# Mutating a minibinder against an archaeal DUF488 family protein

A loop phenylalanine, flanked by an arginine and a second phenylalanine, marks this site on an archaeal DUF488 family protein. Nearby lie a β-strand and an aspartate-bearing helix.

Target sequence: MGIIVWRIYEKPIPEGYRILVDGLWPRGIEKGNIDYWAKEFAPSAELRKWFSHDPDKWDIFIRMYREELEKKPNLKDFIEILRERLGNGEIIFLYASRERFFNNAVALKKIIEEIMLSH

Starting 89-residue minibinder: SLIAEVKRLHEKYKNGNEADIKEFIAWLRQQLRNLRREVRRLSKSGERSLRDQQEDAQVGIEYGVVLAELRENRRKLRRLYGSDGRDPQ

Backbone model:
């Protein structure tokens, strides 16, 4: 059981609870394809624009993104939703970018798994 | 695999001098350029599997760990020796 990072335009999407983790809704995707849009947990527009998927900024991006998440009052509720769903199957973090390595979904998976391990 | 080679070389160079760290960072950047080109080619042809996408995510995670540690080691070297001739510039 775990969190799978998956590009939403690659079909078929693996079975699991489908969480869109982008701040913007991807073009051509119907709402029925998404179980939960975690828009509020996407990186800020400012952080996303600064990062621009630059591998040289990747470690700094992850640290700054974690700092943004830790300031959100509803982060604990999000973590509890994830724990509950992981008890019942796979979670799918969906993203739209063509950048498969250095994207917000990969960063979020890393951050969430670190938080869950520490508690 | 690239992940295994990155891990092996990271262990070899993580406590190296600044020139070793610079060389390893340059090697990592070249491997990333090669991989991004190959992934673009395979994605255009529709040849990317579930396993391939899971490996892509793991590459991102491992790169982040390695880059963060290399930068921290470089900062430690700079505190110990200053910015004299040990810096590549």
């Amino acid at each position: 059981m775990g969190i799978i990072v998956w590009r939403i335009y690659e079909k078929p999407i693996p079975e699991g609870y489908r969480i869109l983790v982008d701040g913007l809704w991807p073009r051509g995707i119907e709402k029925g394809n998404i179980d939960y849009w975690a828009k509020e947990f996407a990186p800020s527009a400012e952080l996303r624009k600064w990062f621009s998927h630059d591998p040289d900024k990747w470690d700094i991006f992850i640290r700054m993104y974690r700092e943004e998440l830790e300031k959100k009052p509803n982060l604990k509720d999000f973590i509890e939703i994830l724990r509950e769903r992981l008890g019942n199957g796979e979670i799918i973090f969906l993203y739209a970018s063509r950048e498969r390595f250095f994207n917000n979904a990969v960063a979020l998976k890393k951050i969430i798994e670190e938080i869950m391990l520490s508690h | 695999s690239l992940i295994a080679e990155v891990k092996r070389l990271h262990e070899k160079y993580k406590n190296g001098n600044e020139a070793d760290i610079k060389e390893f960072i340059a090697w990592l950047r070249q491997q990333l350029r090669n991989l991004r080109r190959e992934v673009r080619r395979l994605s255009k042809s529709g040849e990317r599997s579930l396993r391939d996408q899971q490996e892509d995510a793991q590459v991102g995670i491992e790169y982040g760990v390695v880059l963060a540690e290399l930068r921290e080691n470089r900062r430690k070297l700079r505190r110990l020796y200053g910015s004299d001739g040990r810096d590549p510039q």

All structures and outcomes here are computed predictions, not measurements. Target residues are always labelled as such, and all others belong to the binder, which engages the site mainly through helices 2 and 3. Each step mutates the working design, the best so far, and its mutations are discarded unless stated otherwise.

## Step 1: L50S/D56Y/V59Y

On helix 3, L50 rests against target I4, W6 and P14, D56 against target R100 and F101, and V59 against target F101. With these mutations, affinity is expected to fall sharply. No reliable pose emerges. Serine may give up hydrophobic contact while the tyrosines crowd the target loop.

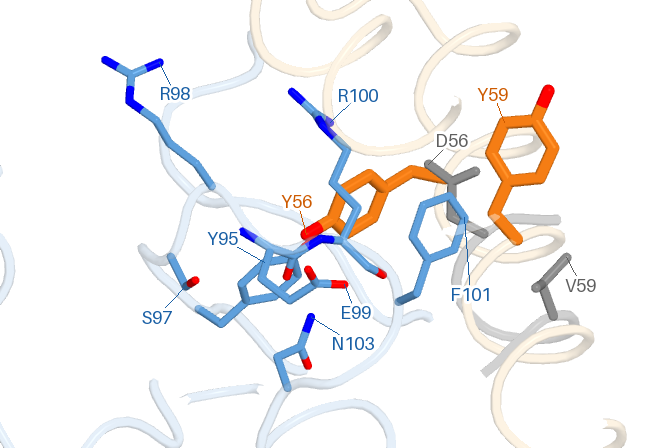
D56Y/V59Y overlaid on the earlier pose, with old side chains gray, new ones orange and target residues, including R100 and F101, blue. These views use one predicted model apiece and draw its polar contacts as dashes; a bond that most other predictions lack is treated as absent in the text.

## Step 2: V65P/R71F

Farther along helix 3, V65 grazes target K110, while R71 forms a salt bridge with target D59 and hydrogen-bonds to the target D56 backbone. Predicted binding deteriorates relative to the working design. The binder's placement is uncertain. Proline probably distorts the helix, and phenylalanine cannot replace arginine's polar bonds.

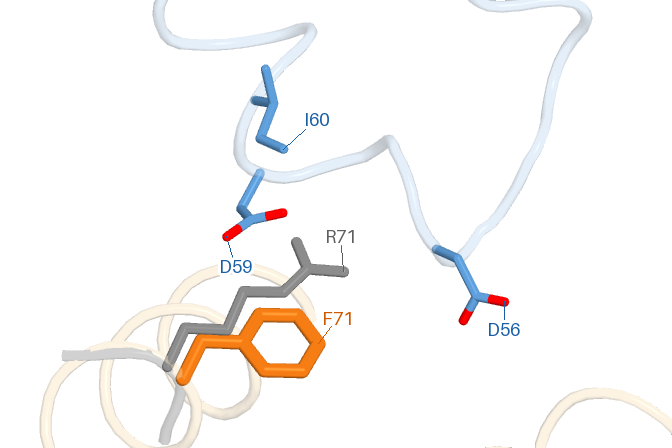
R71F overlaid on the earlier pose, near target D56, D59 and I60.

## Step 3: L35A/A68E

L35 on helix 2 contacts target F101, and A68 on helix 3 brushes target D59. Modelled binding after L35A/A68E is weaker. Both contacts persist and R29 settles against target D56, but S43 loses its hydrogen bond to target R100. Repulsion between E68 and target D59 may contribute.

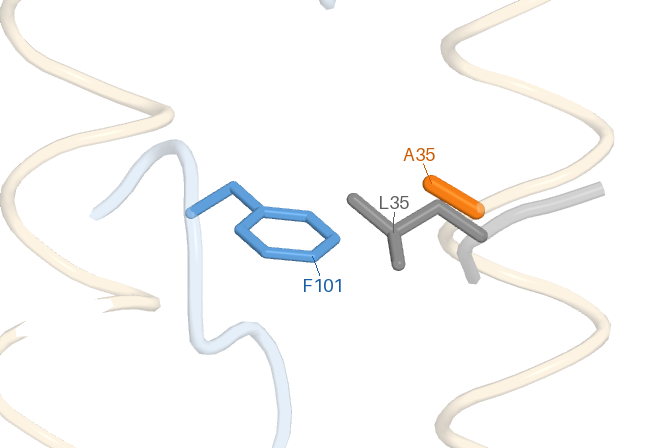
L35A beside target F101.

## Step 4: L35I/V59A/Y63G

L35 and V59 both touch target F101, and Y63 on helix 3 lies against target P55 and F102. This variant's predicted affinity sinks far below the working design's. Its contacts cannot be assigned, but alanine and glycine probably remove nonpolar surface that covers the target's rings.

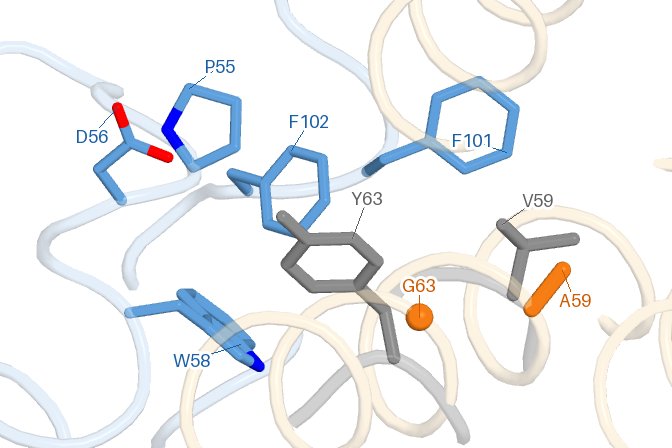
Y63G/V59A near target P55, F101 and F102.

## Step 5: R36Y/D56N/I61A

R36 on helix 2 touches target P55, F101 and F102 and pairs with target E99. D56 meets target R100 and F101, and I61 on helix 3 meets target K110. When these mutations are modelled, the complex is strongly destabilized. No dependable arrangement results. Losing charges near the target loop and shortening I61 could each be costly.

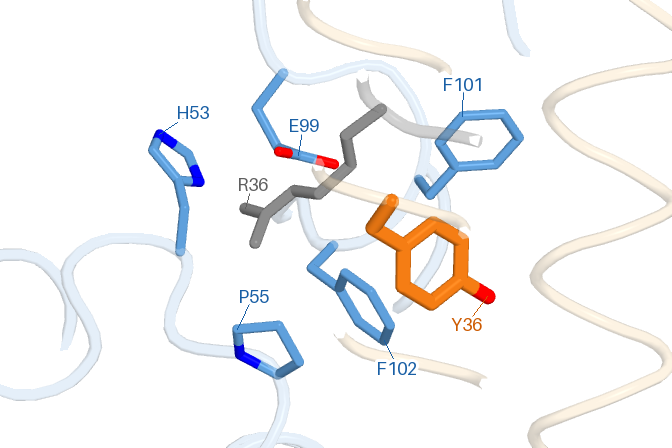
R36Y near target P55, E99, F101 and F102.

## Step 6: L32V/I61D/A68F

L32 on helix 2 contacts target P55 and F102, I61 leans on target K110, and A68 skims target D59. With this combination, affinity is expected to decrease greatly. The pose is unresolved. Although aspartate could pair with lysine, position 61 may need nonpolar contact with the lysine's hydrocarbon stem.

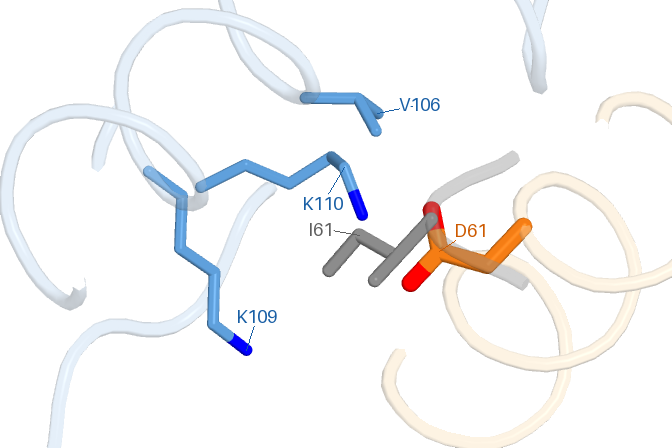
I61D near target V106, K109 and K110.

## Step 7: Q54Y/G64V

Both helix 3 residues make only glancing contact, Q54 with target I4 and G64 with target W58 and D59. Computed binding deteriorates markedly. The binder cannot be placed reliably. Light contact need not mean spare room, and either larger side chain may obstruct the helix's approach.

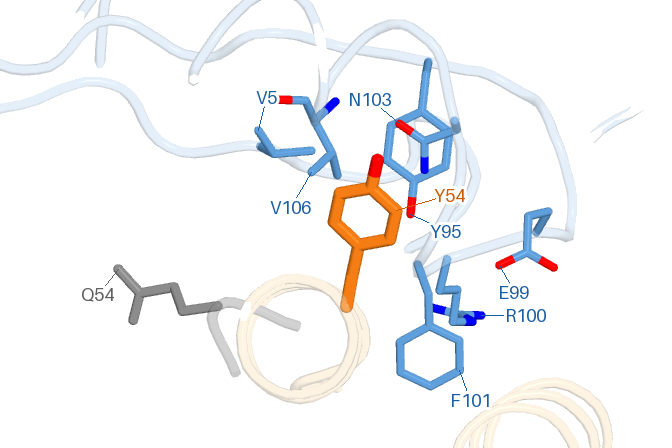
Q54Y overlaid on the earlier pose, with target V5, Y95 and R100.

## Step 8: R29A/L67H/A68Q

R29 on helix 2 forms a salt bridge with target D56. On helix 3, L67 lies against target D56 and D59, and A68 grazes the latter. Predicted binding after these mutations is much stronger, and the variant becomes the working design.

H67 keeps leucine's contacts and adds a hydrogen bond to target D59, while Q68 stays peripheral and A29 has no lasting contact. Elsewhere, L42 gains contacts with target R100 and F101, and R48 with target R100, whereas L32, L35 and R36 release target F102, F101 and E99, respectively. A better fit against the target loop may explain the gain, but no single mutation can be credited.

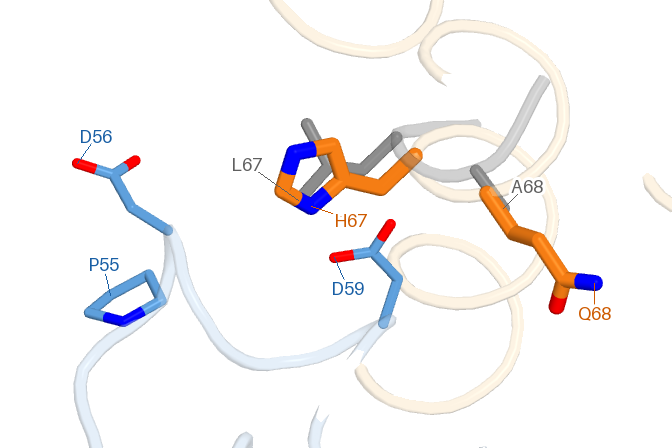
L67H/A68Q near target P55, D56 and D59.

## Step 9: S43G/Q68L/R71A

S43 on helix 2 brushes target R100 and F101, and Q68 brushes target D59. R71 bonds to target D56 and D59 and touches target I60. The variant's computed affinity drops far below the working design's. No clear pose forms, plausibly because alanine removes the salt bridge to the target's acidic helix.

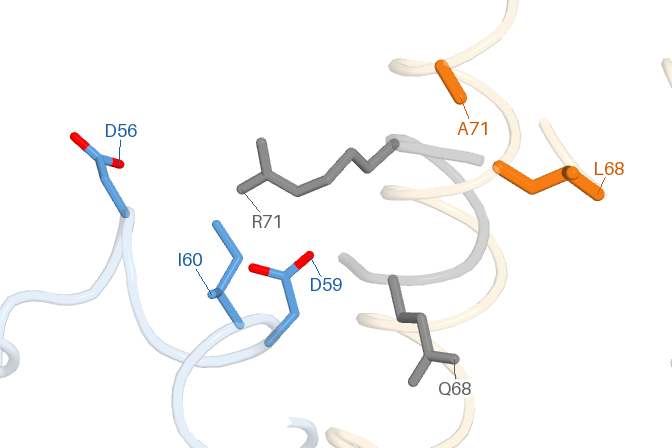
R71A/Q68L overlaid on the earlier pose, near target D56, D59 and I60.

## Step 10: Q53A/H67Y

Q53 on helix 3 rests on target W6 and hydrogen-bonds to the target R7 backbone, while H67 bonds to target D59. When Q53A/H67Y is modelled, the complex is greatly destabilized. Its geometry is uncertain. Alanine cannot supply glutamine's bond to the strand, and tyrosine may be too bulky at position 67.

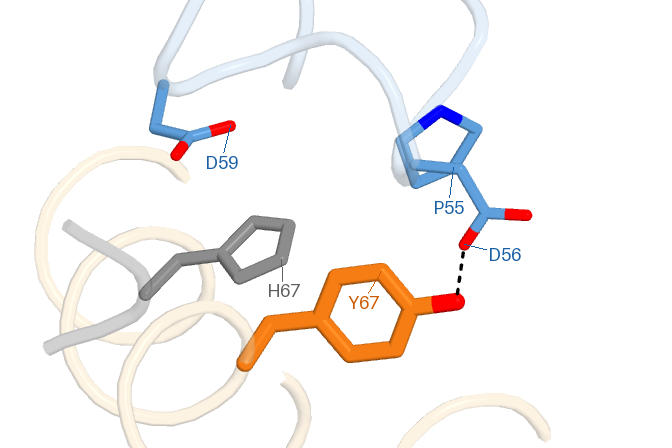
H67Y near target P55, D56 and D59.

## Step 11: D56N/I61F/H67D

D56 now forms a salt bridge with target R100, I61 touches target K109 and K110, and H67 contacts target D56 and D59. With these substitutions, affinity is expected to fall steeply. No trustworthy contacts emerge. Asparagine forfeits the charge pairing, and D67 probably repels the target aspartates.

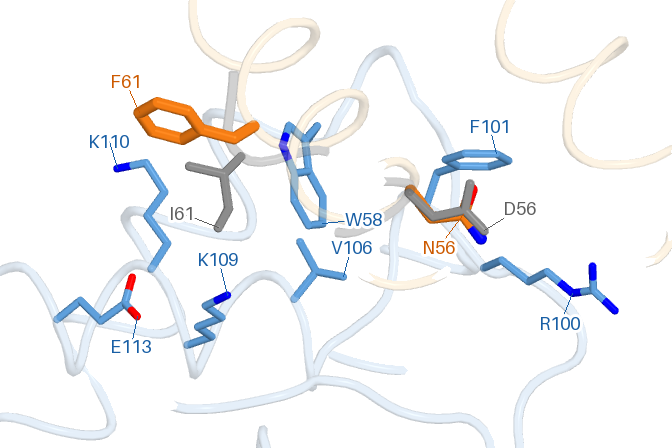
I61F/D56N near target R100, F101, K109 and K110.

## Step 12: L42G/S49T/L50F

L42 on helix 2 touches target F101 and makes a backbone hydrogen bond with target R100. Loop residue S49 skims target W6, and L50 covers target I4 and W6. Predicted binding worsens greatly against the working design. The pose is undetermined. Glycine may loosen helix 2, and phenylalanine may fit the strand poorly.

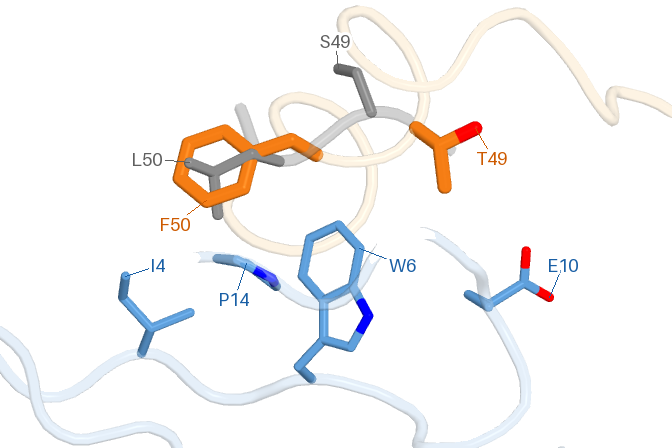
L50F/S49T near target I4, W6 and P14.

## Step 13: S43T/R71E

S43 lightly contacts target R100 and F101, while R71 pairs with target D59. Modelled binding after S43T/R71E is much weaker. The binder finds no convincing position. Charge reversal beside the target aspartates is the likelier cause, although threonine's effect is not isolated.

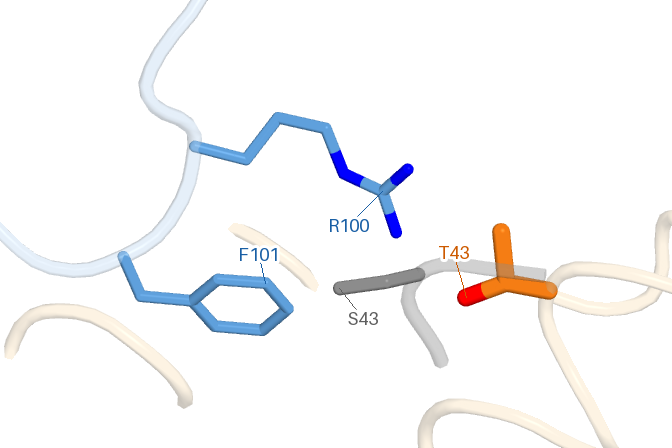
S43T overlaid on the earlier pose, near target R100 and F101.

## Step 14: L42Q/Q53Y

L42 engages target R100 and F101, and Q53 engages target W6 and R7. The variant's expected affinity lies far below the working design's. The new contacts are unknown, but a rigid tyrosine probably cannot reproduce glutamine's hydrogen bond to the strand.

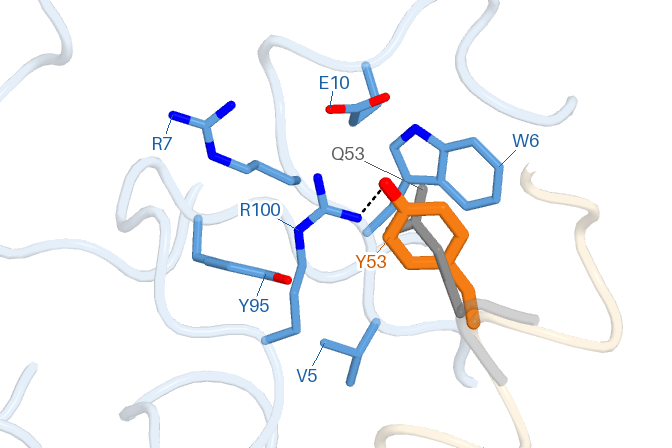
Q53Y near target V5, W6 and R7.

## Step 15: S43Q/Q53D/Q54M

S43 borders the target loop, Q53 bonds to the target R7 backbone, and Q54 now touches target I4 and bonds to the target V5 backbone. In the model, these mutations strongly destabilize the complex. Q43 reaches target F101 and D53 still touches target W6, but M54 disengages. Both hydrogen bonds to the strand disappear, suggesting that the glutamine amides help align helix 3.

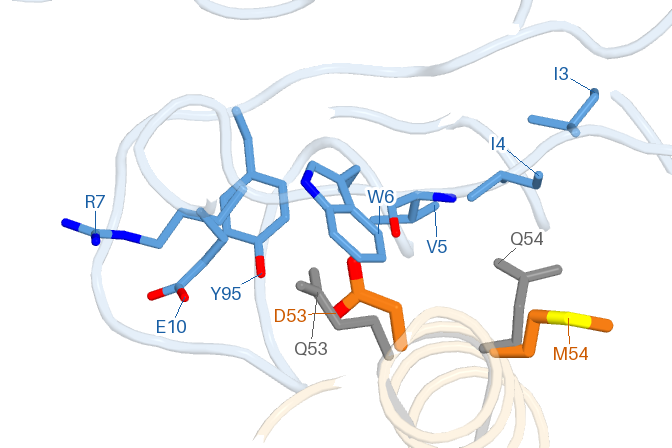
Q53D/Q54M beside target I4, V5, W6 and R7.

## Step 16: L50Q/Q53R/R71E

L50 and Q53 meet the strand around target W6, and R71 pairs with target D59. With these mutations, a large decrease in affinity is predicted. Q50 touches target I4, W6 and P14, while R53 loses the backbone bond and approaches target R100. E71 disengages, and H67 loses its bond to target D59 as Q68 moves against it. Like-charge repulsion at both patches probably compounds the lost bonds.

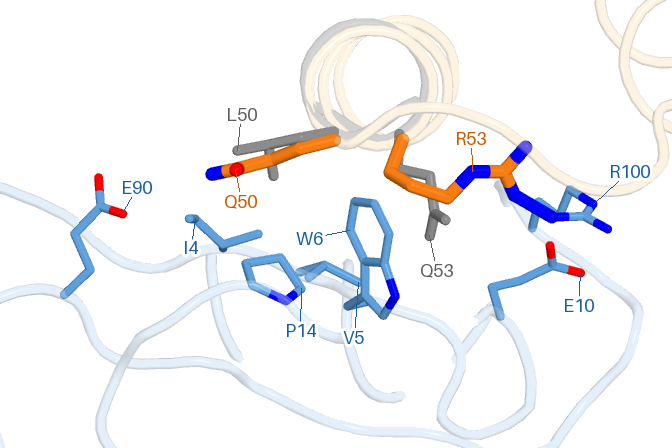
Q53R/L50Q near target I4, W6, P14 and R100.

## Step 17: Q53R/D56Q

Q53 bonds to the target R7 backbone, and D56 pairs with target R100. Computed binding deteriorates severely. R53 gains a salt bridge with target E10 but loses the backbone bond and lies near target R100. Q56 keeps its packing without the salt bridge, and R48 no longer rests on target R100. Excess positive charge around that target arginine may outweigh the new pairing.

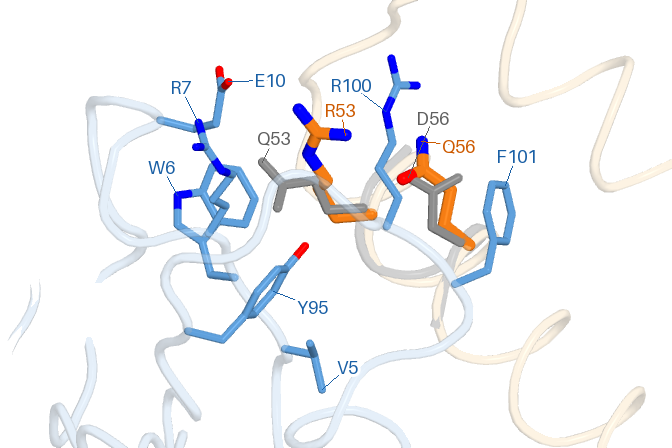
Q53R/D56Q near target W6, E10, R100 and F101.

## Step 18: D56Q/G60Y/H67F

D56 pairs with target R100, G60 on helix 3 makes a backbone hydrogen bond with target W58, and H67 bonds to target D59. Predicted binding after these mutations is far weaker. No credible pose is found. Tyrosine probably blocks the close approach that glycine allows, while the other mutations remove polar interactions.

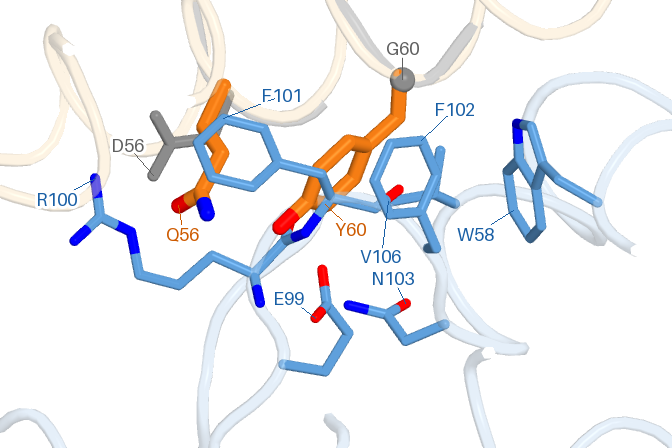
G60Y/D56Q overlaid on the earlier pose, near target W58, R100 and F101.

## Step 19: L42R/H67L

L42 contacts target R100 and F101, and H67 contacts target D56 and D59. The variant's predicted affinity rises above the working design's, and both mutations are kept.

R42 preserves the backbone bond to target R100 and the contact with target F101, presumably using its hydrocarbon stem for the latter. The restored L67 touches target D59 without a hydrogen bond, so histidine's bond appears dispensable. Y63 gains contact with target P55, and R71 leaves target I60. These contacts do not clearly explain the gain.

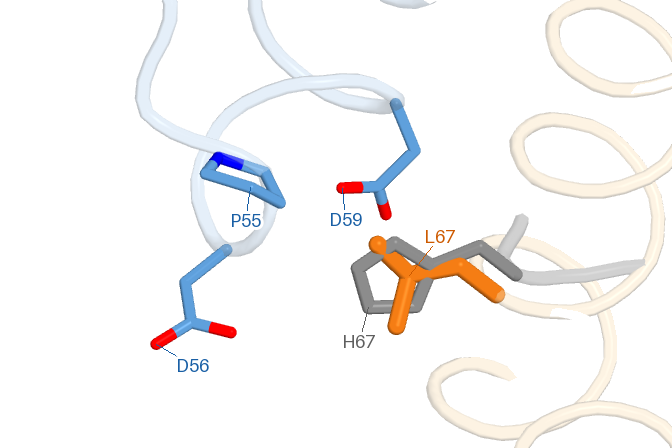
H67L near target P55, D56 and D59.

## R29A/L42R/A68Q and the target's preferences

The best design carries R29A/L42R/A68Q and is predicted to bind far more strongly than the starting design.

Final sequence: SLIAEVKRLHEKYKNGNEADIKEFIAWLAQQLRNLRREVRRRSKSGERSLRDQQEDAQVGIEYGVVLQELRENRRKLRRLYGSDGRDPQ

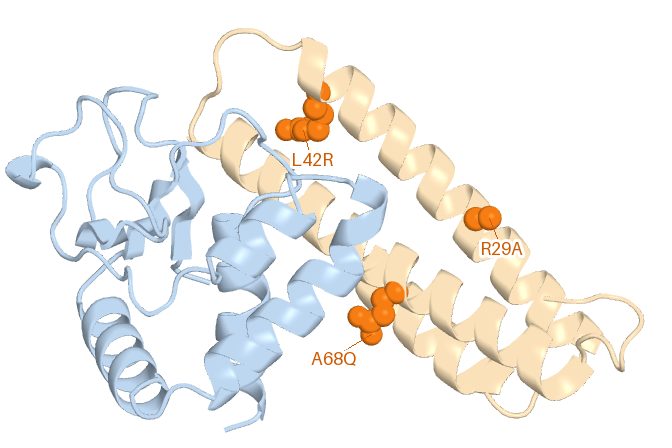
The final complex, with the target pale blue, the binder pale orange and side chains differing from the start as orange spheres.

The predictions favor a helix 3 that spans the target's strand, loop and acidic helix, although every step combines mutations and individual roles remain inferred. At the strand, they favor leucine at position 50 against target I4 and W6, with glutamines at 53 and 54 bonding to the backbone. At the loop, they favor aspartate at 56 opposite target R100, and hydrocarbon surface from V39, R42, V59 and Y63 around target F101 and F102. At the acidic helix, they favor glycine at 60 beside target W58, leucine or histidine at 67, and arginines at 36 and 71 pairing with target D56 and D59. Isoleucine at 61 suits target K110.

The predictions disfavor acidic residues facing the target aspartates, arginine at 53 near target R100, loss of the strand hydrogen bonds, and proline or added bulk where helix 3 approaches the target closely.